The target is a flavin reductase from Bacilli, possibly a single domain of the protein. Its site brings together helices, strands and loops, with a mix of charged and hydrophobic side chains.

Target sequence: MNERLFRDAMGRFATGITVVSMYDDAKPIGMTVNAFMSVSLKPMLLAVSIGDHASMYHKLEIGKPFGVSMLRDSQKDLSLYFADQIDLPDHAFEFIDQSGVPVIKDALANVSCEVVDQFEAGDHIIFIGKVIDIHVNDGEPIIYYASKYRYLKEE

The starting design is an 89-residue minibinder: VSESERYLAELYKRANSPRLSGEQRARAKRRLLANAYRVADGEQGSEDSVVLDEQFGASADDLSPEQRAAGEALLRALEANPDFRRAAR

Predicted starting complex, target first:
Amino acid sequence: MNERLFRDAMGRFATGITVVSMYDDAKPIGMTVNAFMSVSLKPMLLAVSIGDHASMYHKLEIGKPFGVSMLRDSQKDLSLYFADQIDLPDHAFEFIDQSGVPVIKDALANVSCEVVDQFEAGDHIIFIGKVIDIHVNDGEPIIYYASKYRYLKEE
Amino acid sequence: VSESERYLAELYKRANSPRLSGEQRARAKRRLLANAYRVADGEQGSEDSVVLDEQFGASADDLSPEQRAAGEALLRALEANPDFRRAAR
Repeated sequence: MNERLFRDAMGRFATGITVVSMYDDAKPIGMTVNAFMSVSLKPMLLAVSIGDHASMYHKLEIGKPFGVSMLRDSQKDLSLYFADQIDLPDHAFEFIDQSGVPVIKDALANVSCEVVDQFEAGDHIIFIGKVIDIHVNDGEPIIYYASKYRYLKEE
Repeated sequence: VSESERYLAELYKRANSPRLSGEQRARAKRRLLANAYRVADGEQGSEDSVVLDEQFGASADDLSPEQRAAGEALLRALEANPDFRRAAR
């Protein structure tokens, strides 16, 4: 099976972009994730898929709190930063504490979760998060489609 | 410089940044070589492939010796190209 074709097909599914975050020895850490989905309303559950190349693969576990920040149109640099592609100056962004987890100040939405289940899926783990807090802001998302950052079109 | 070459230039710049730790630099170099192979193999890359690379991992550790050689050959050719050197500065 051709990995290039698989990546091309997956890129045809346009997504928002999230940063998944947690405290690691009281220090906030994060990584860029677009493999995010809502799962359930009763109870409120979401899922994120984390690859075995990422440190969070080894640090998230059942009972661990984590945050999901849905990035806004002005936050492309954070997507690049949390994918380890660029450096950012001190104070270029701020983590804030939301119900015991770090989340990104002024993201489009910030969701606080606790891991309640996980499933090995090839070279990834799917973590199921039970939602414990939500904050939503007005604004527009940054979109990822066909390996490019995209923005919603005004009418 | 093509979109694929522009992304390689950004990866090259990252891999040669004086601010990286040794571990960060090694990771950046593995990502660079993996993407150089993809371009050498005919992938139509974008300057923003970074999200998929973070999601799926992009490392030269996953390449065969032949695939590494193809990626390295492309990088040597690009390093000789003044337009690429300017983009990667």

All structures and binding effects here are model predictions, and experiments might show something different. Every substitution is in the binder, and each variant is built on and compared with the current lead, at first the starting design.

What happens with Arg14→Asn and Ser49→Trp together? Arg14, in the first helix, forms salt bridges with the target's Asp84 and Asp87 and lies against Gln85 and Ile86, while binder Ser49, in the third helix, only grazes the target. The variant ranks worse and has no reliable pose. Lost charge pairing or tryptophan's bulk could be responsible.

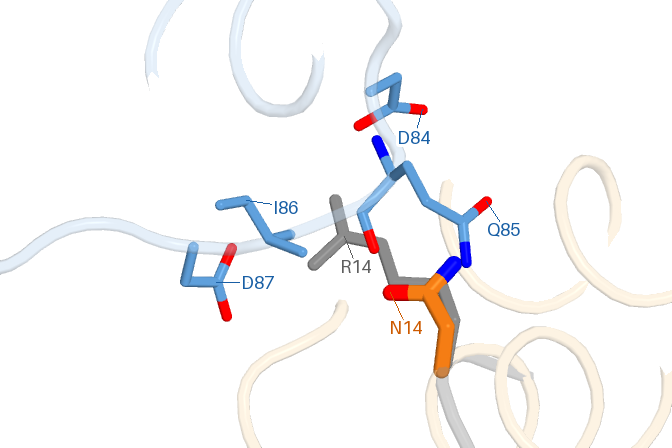
Arg14→Asn overlaid on the earlier pose near target residues Asp84 to Asp87, with the old side chain gray, the new one orange and the target's residues blue. Here and below, any dashes link polar atoms that lie close in one sampled model; the text goes by what most predictions agree on, which may be fewer bonds.

Does it matter if position 14 keeps its charge, as in Arg14→Lys with Ser49→Gln? The same acidic loop contacts are at stake. This variant is far inferior by the score, and its placement is uncertain. Lysine may not reproduce arginine's broad hydrogen bonding, though Gln49 could also contribute.

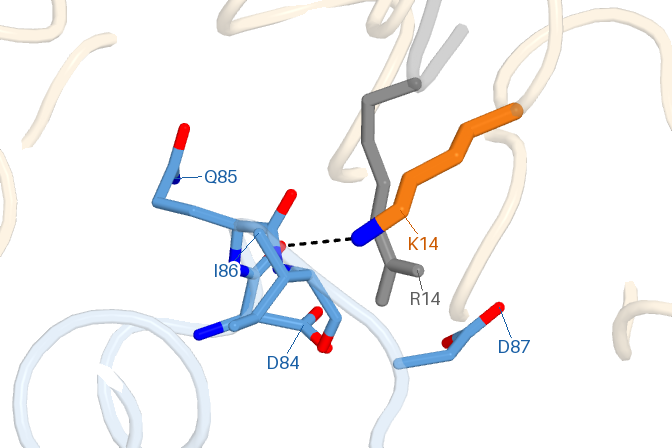
Arg14→Lys beside target Asp84, Gln85, Ile86 and Asp87.

What does a charge reversal, Asp41→Lys, do in the second helix? Asp41 holds the target's Arg4 through a salt bridge and a backbone hydrogen bond. The variant underperforms badly in silico. No dependable pose emerges, plausibly because lysine repels the arginine that aspartate attracts.

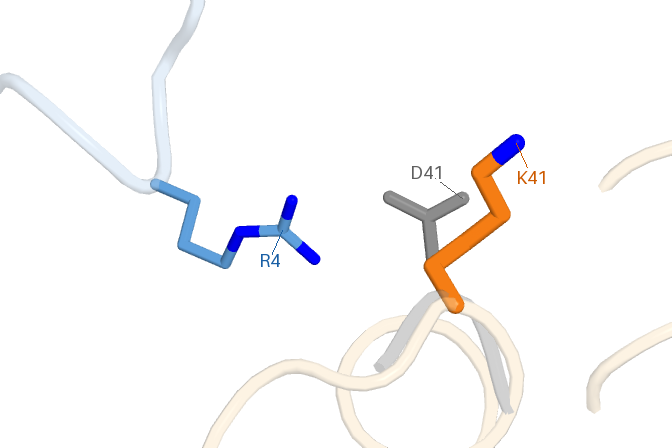
Asp41→Lys overlaid on the earlier pose beside target Arg4.

Can Ala80→Arg, in the fourth helix, make a difference? Ala80 has no lasting contact with the target. The variant ranks worse and cannot be placed with confidence, which the contacts do not explain.

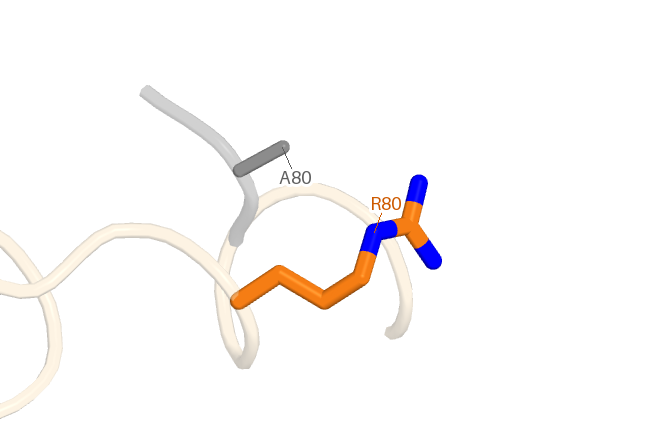
Ala80→Arg, with no target residue near enough to draw.

How does Glu54→Gln fare? Glu54, in the third helix, rests on the target's Met31 and Ala83 and makes a backbone hydrogen bond with His53. By the score, the variant is inferior. Its pose is unresolved, leaving no clear reason why removing this charge costs anything here.

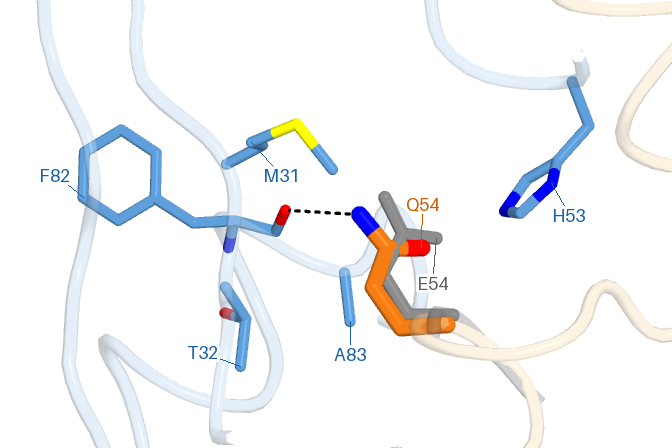
Glu54→Gln among target Met31, Thr32, His53, Phe82 and Ala83.

And what of Leu52→Gln, in the same helix? Leu52 sits against the target's Tyr144. The variant outperforms the starting design in silico and becomes the current lead. Gln52 stays on Tyr144, adds a backbone hydrogen bond with it, and both leans on target Arg7 and hydrogen-bonds to its backbone. Binder Asp53 loses its salt bridge to Arg7, but a side chain that can both pack and hydrogen-bond seems to suit this spot.

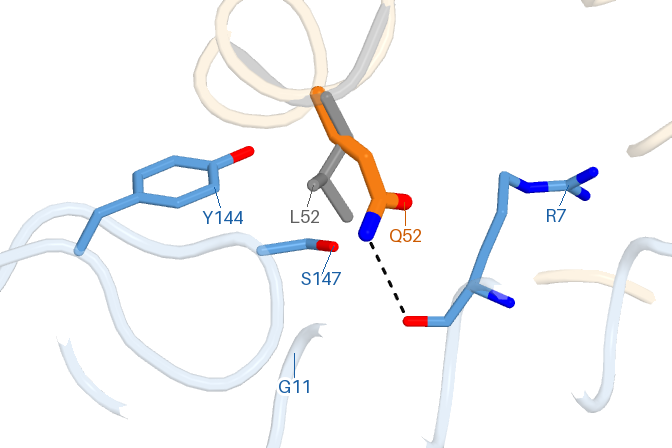
Leu52→Gln with target Arg7, Gly11, Tyr144 and Ser147.

What follows from Asn81→Ser? This loop residue makes no steady contact with the target. The variant ranks about the same, and the current lead stays. Serine is equally out of touch, which fits the result.

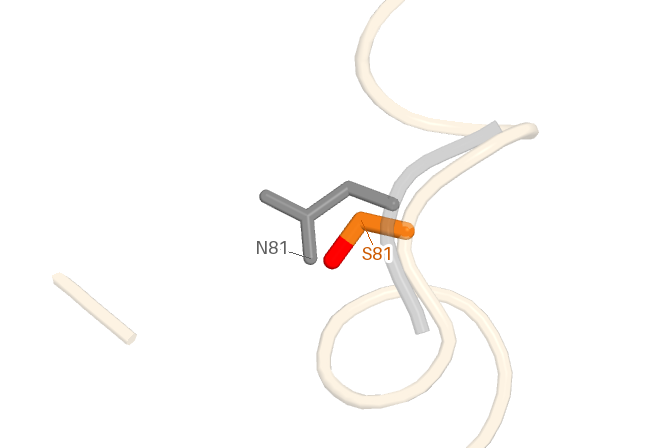
Asn81→Ser, with no target residue within drawing range.

How do Arg38→Pro and Gly42→Phe work out? Arg38, in the second helix, lies against the target's Arg7 despite their like charges, and Gly42, in the next loop, makes a backbone hydrogen bond with target Arg4. The pair ranks far worse, without a trustworthy pose. Proline may break the helix, or phenylalanine may strain a turn that needs glycine's flexibility.

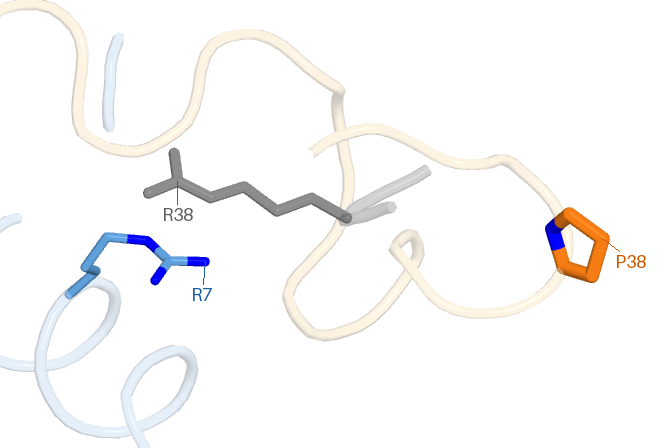
Arg38→Pro overlaid on the earlier pose next to target Arg7.

What if Glu54→Gln returns alongside Ser49→Met? Glu54 still touches the target's Met31, Ala83 and His53, and binder Ser49 brushes Tyr144 and Ser147. The variant is superior by the score and takes over as the current lead. Gln54 keeps those contacts and adds a hydrogen bond to the backbone of target Phe82, while Met49 touches only lightly. An amide can donate that bond where a carboxylate cannot. Yet Gln54 alone lost ground earlier, so any benefit may depend on Met49 or Gln52.

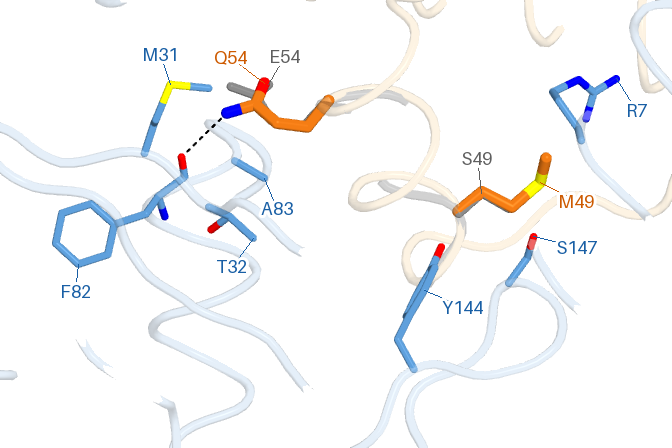
Glu54→Gln and Ser49→Met with target Arg7, Met31, Thr32, Phe82, Ala83, Tyr144 and Ser147.

Where do Gln24→Ala and Glu43→Leu take the design? In the current lead, Gln24 in the second helix hydrogen-bonds to the target's Asp84, and the loop residue Glu43 forms salt bridges with Arg4 and Arg7. In silico, the variant underperforms by a wide margin and finds no convincing pose. Neither new side chain can make those polar contacts, so either loss may matter.

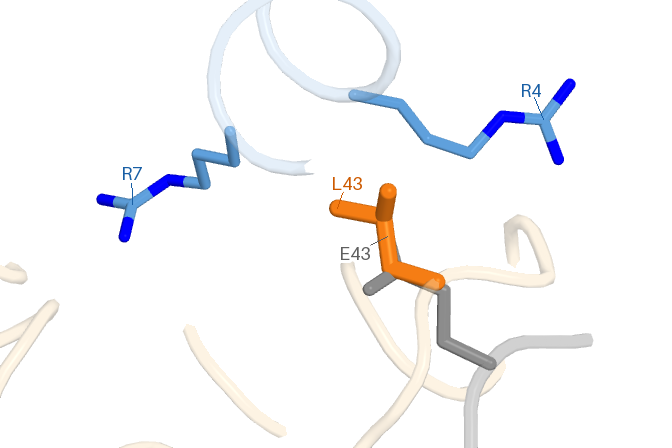
Glu43→Leu beside target Arg4 and Arg7.

What is the effect of Glu3→Gln, early in the first helix? Glu3 forms a salt bridge with the target's Lys148. The variant ranks worse. Gln3 has no steady contact, and new salt bridges elsewhere do not compensate. Since the shape hardly changes, the negative charge is probably what counts.

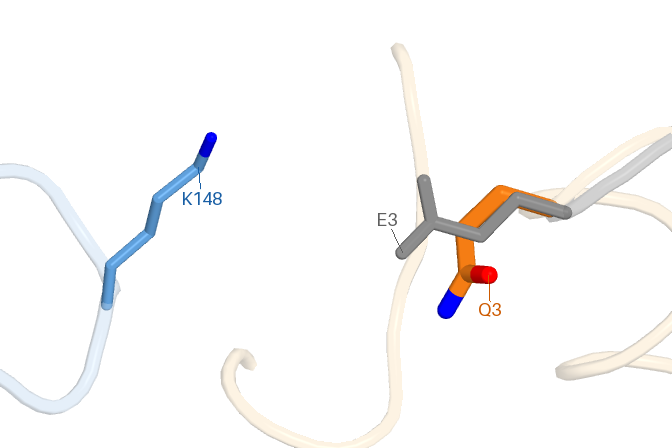
Glu3→Gln near target Lys148.

How about Glu10→Leu with Gln44→Glu? Glu10, in the first helix, now only skims the target's Gln85, and Gln44 sits in a loop without steady contact. This pair outperforms the current lead in silico and replaces it. Neither position gains a contact, although binder Ser46 and Met49 settle against target Ser147. The effect may be indirect, and neither substitution can be credited alone.

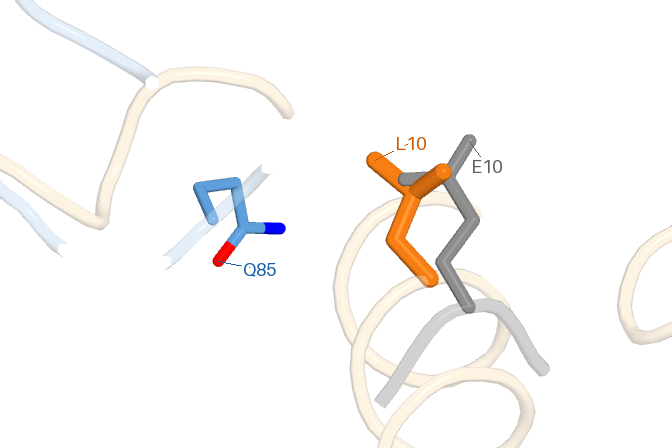
Glu10→Leu near target Gln85.

What comes of Glu43→Gln plus Phe56→Leu? Glu43 lies on the target's Arg4 and pairs with Arg7, while Phe56, in the third helix, covers Phe6, Arg7 and Met10. The result is far inferior by the score. Gln43 stays on Arg4 but loses the salt bridge, and Leu56 no longer reaches Met10. Lost charge, a less well filled hydrophobic patch, or both could explain it.

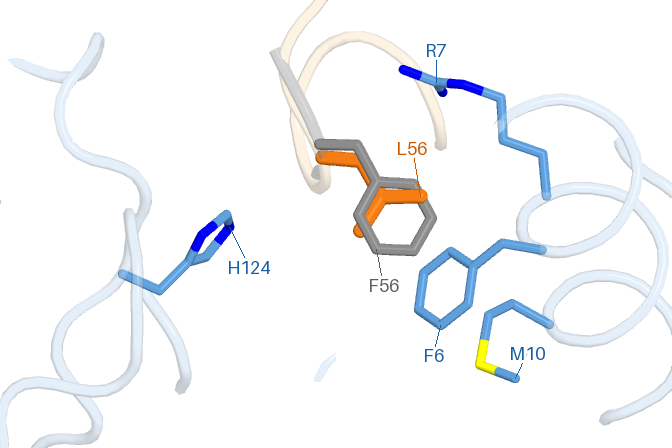
Phe56→Leu with target Phe6, Arg7, Met10 and His124.

How does the design respond to Glu3→Val and Arg27→Tyr? Glu3 pairs with the target's Lys148, and Arg27, in the second helix, with Asp84. It ranks far worse. Val3 makes no steady contact and Tyr27 merely grazes target His53. Losing both salt bridges is the likely cause, in keeping with the earlier change at position 3.

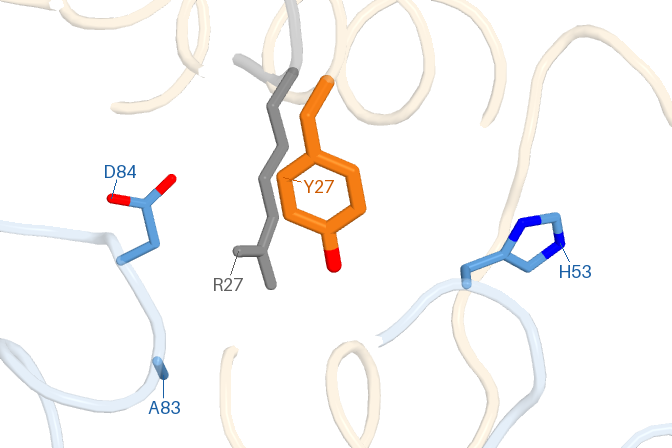
Arg27→Tyr among target His53, Ala83 and Asp84.

Does Val1→Met, at the tip of the chain, register at all? Val1 has no regular contact with the target. The variant underperforms in silico. Met1 has none either, and although binder Ser46 slips off target Ser147, the link to this substitution is unclear.

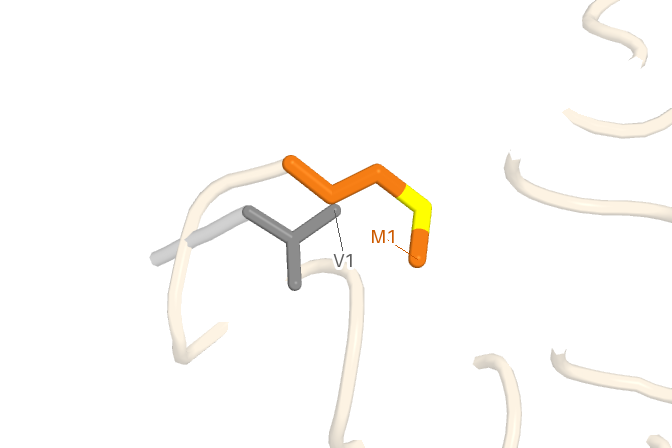
Val1→Met, with no target residue close enough to show.

What does Lys29→Arg bring to the second helix? Lys29 does not steadily touch the target. By the score, the variant is level with the current lead, which is retained. Arginine keeps the charge and likewise stays out of the interface.

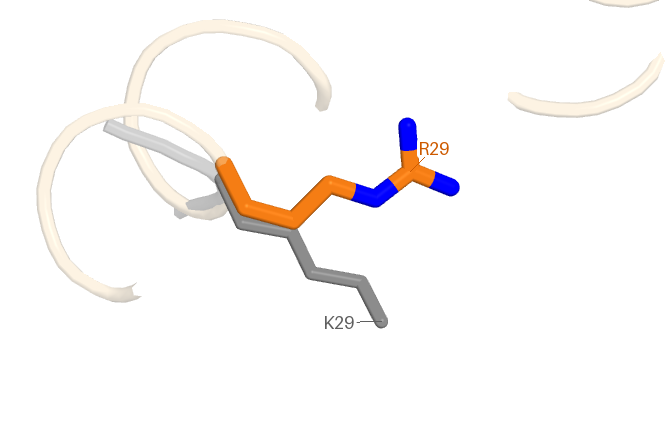
Lys29→Arg, with no target residue near enough to include.

What happens when Leu20→Asn joins Gln54→Ile? Leu20, in a loop, just brushes the target's Asp87, whereas Gln54 engages Met31, His53, Phe82 and Ala83. The variant ranks much worse. Asn20 still brushes Asp87, but Ile54 keeps only Ala83. That points toward position 54, where a branched, nonpolar side chain cannot donate the bond to Phe82, though Asn20 is not ruled out.

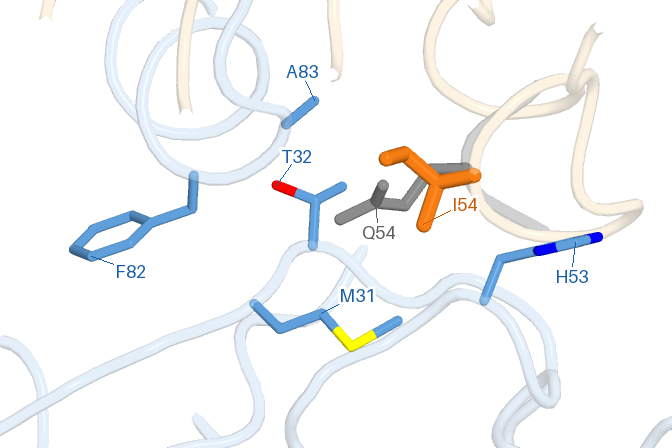
Gln54→Ile among target Met31, Thr32, His53, Phe82 and Ala83.

How do the loop substitutions Gly45→Val and Asn81→Ser combine? Neither old residue has a steady target contact. The variant is superior by the score and becomes the current lead. Both new residues also stay clear, while binder Arg31 gains hydrogen bonds to the target's Asp84 backbone and Gln85, and Glu43 loses its salt bridge to target Arg7. Ser81 alone was neutral in an earlier lead, so Val45 may be the cause, perhaps by stiffening the loop before the third helix.

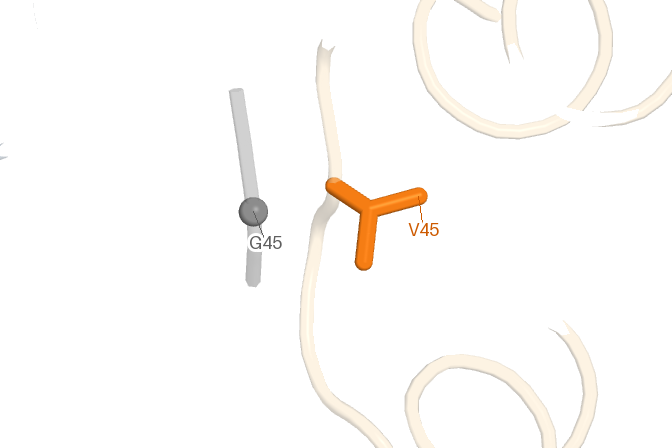
Gly45→Val, with no target residue close enough to be drawn.

This last variant is the best overall and ranks far better than the start, with a confidently predicted interface. It carries Glu10→Leu, Gln44→Glu, Gly45→Val, Ser49→Met, Leu52→Gln, Glu54→Gln and Asn81→Ser.

Final sequence: VSESERYLALLYKRANSPRLSGEQRARAKRRLLANAYRVADGEEVSEDMVVQDQQFGASADDLSPEQRAAGEALLRALEASPDFRRAAR

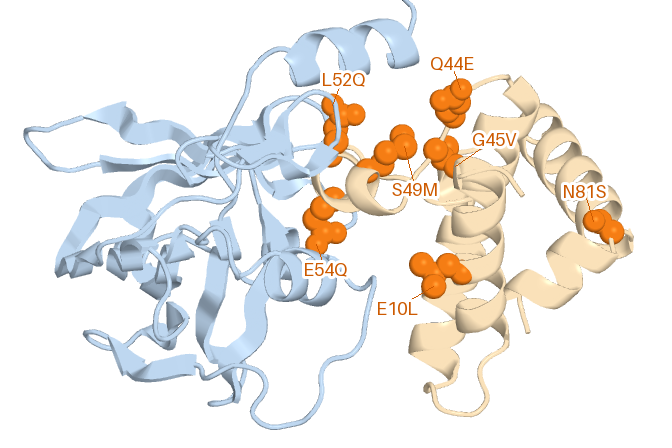
The final complex, with the target pale blue, the binder pale orange and side chains that differ from the start as orange spheres.

The predictions favor a binder whose third helix carries the core of the interface. Glutamine at 52 reaches the target's Arg7 and Tyr144, glutamine at 54 bonds to the Phe82 backbone in the later designs, and phenylalanine at 56 covers Phe6 and Met10. Binder Asp48, Val50, Val51 and Gln55 also make close contacts, though they were never varied.

Around that core, the predictions favor complementary charge and hydrogen bonding: arginines at 14, 27 and 31 for the target's loop from Asp84 to Asp87, glutamate at 3 for Lys148, and acidic residues at 41 and 43 near Arg4. They disfavor neutralizing position 3 or putting a positive charge at 41. With less certainty, since these substitutions came in pairs, they also disfavor replacing Arg14, Arg27 or Glu43, shrinking Phe56, putting isoleucine at 54, and placing proline at 38 or a bulky residue at 42.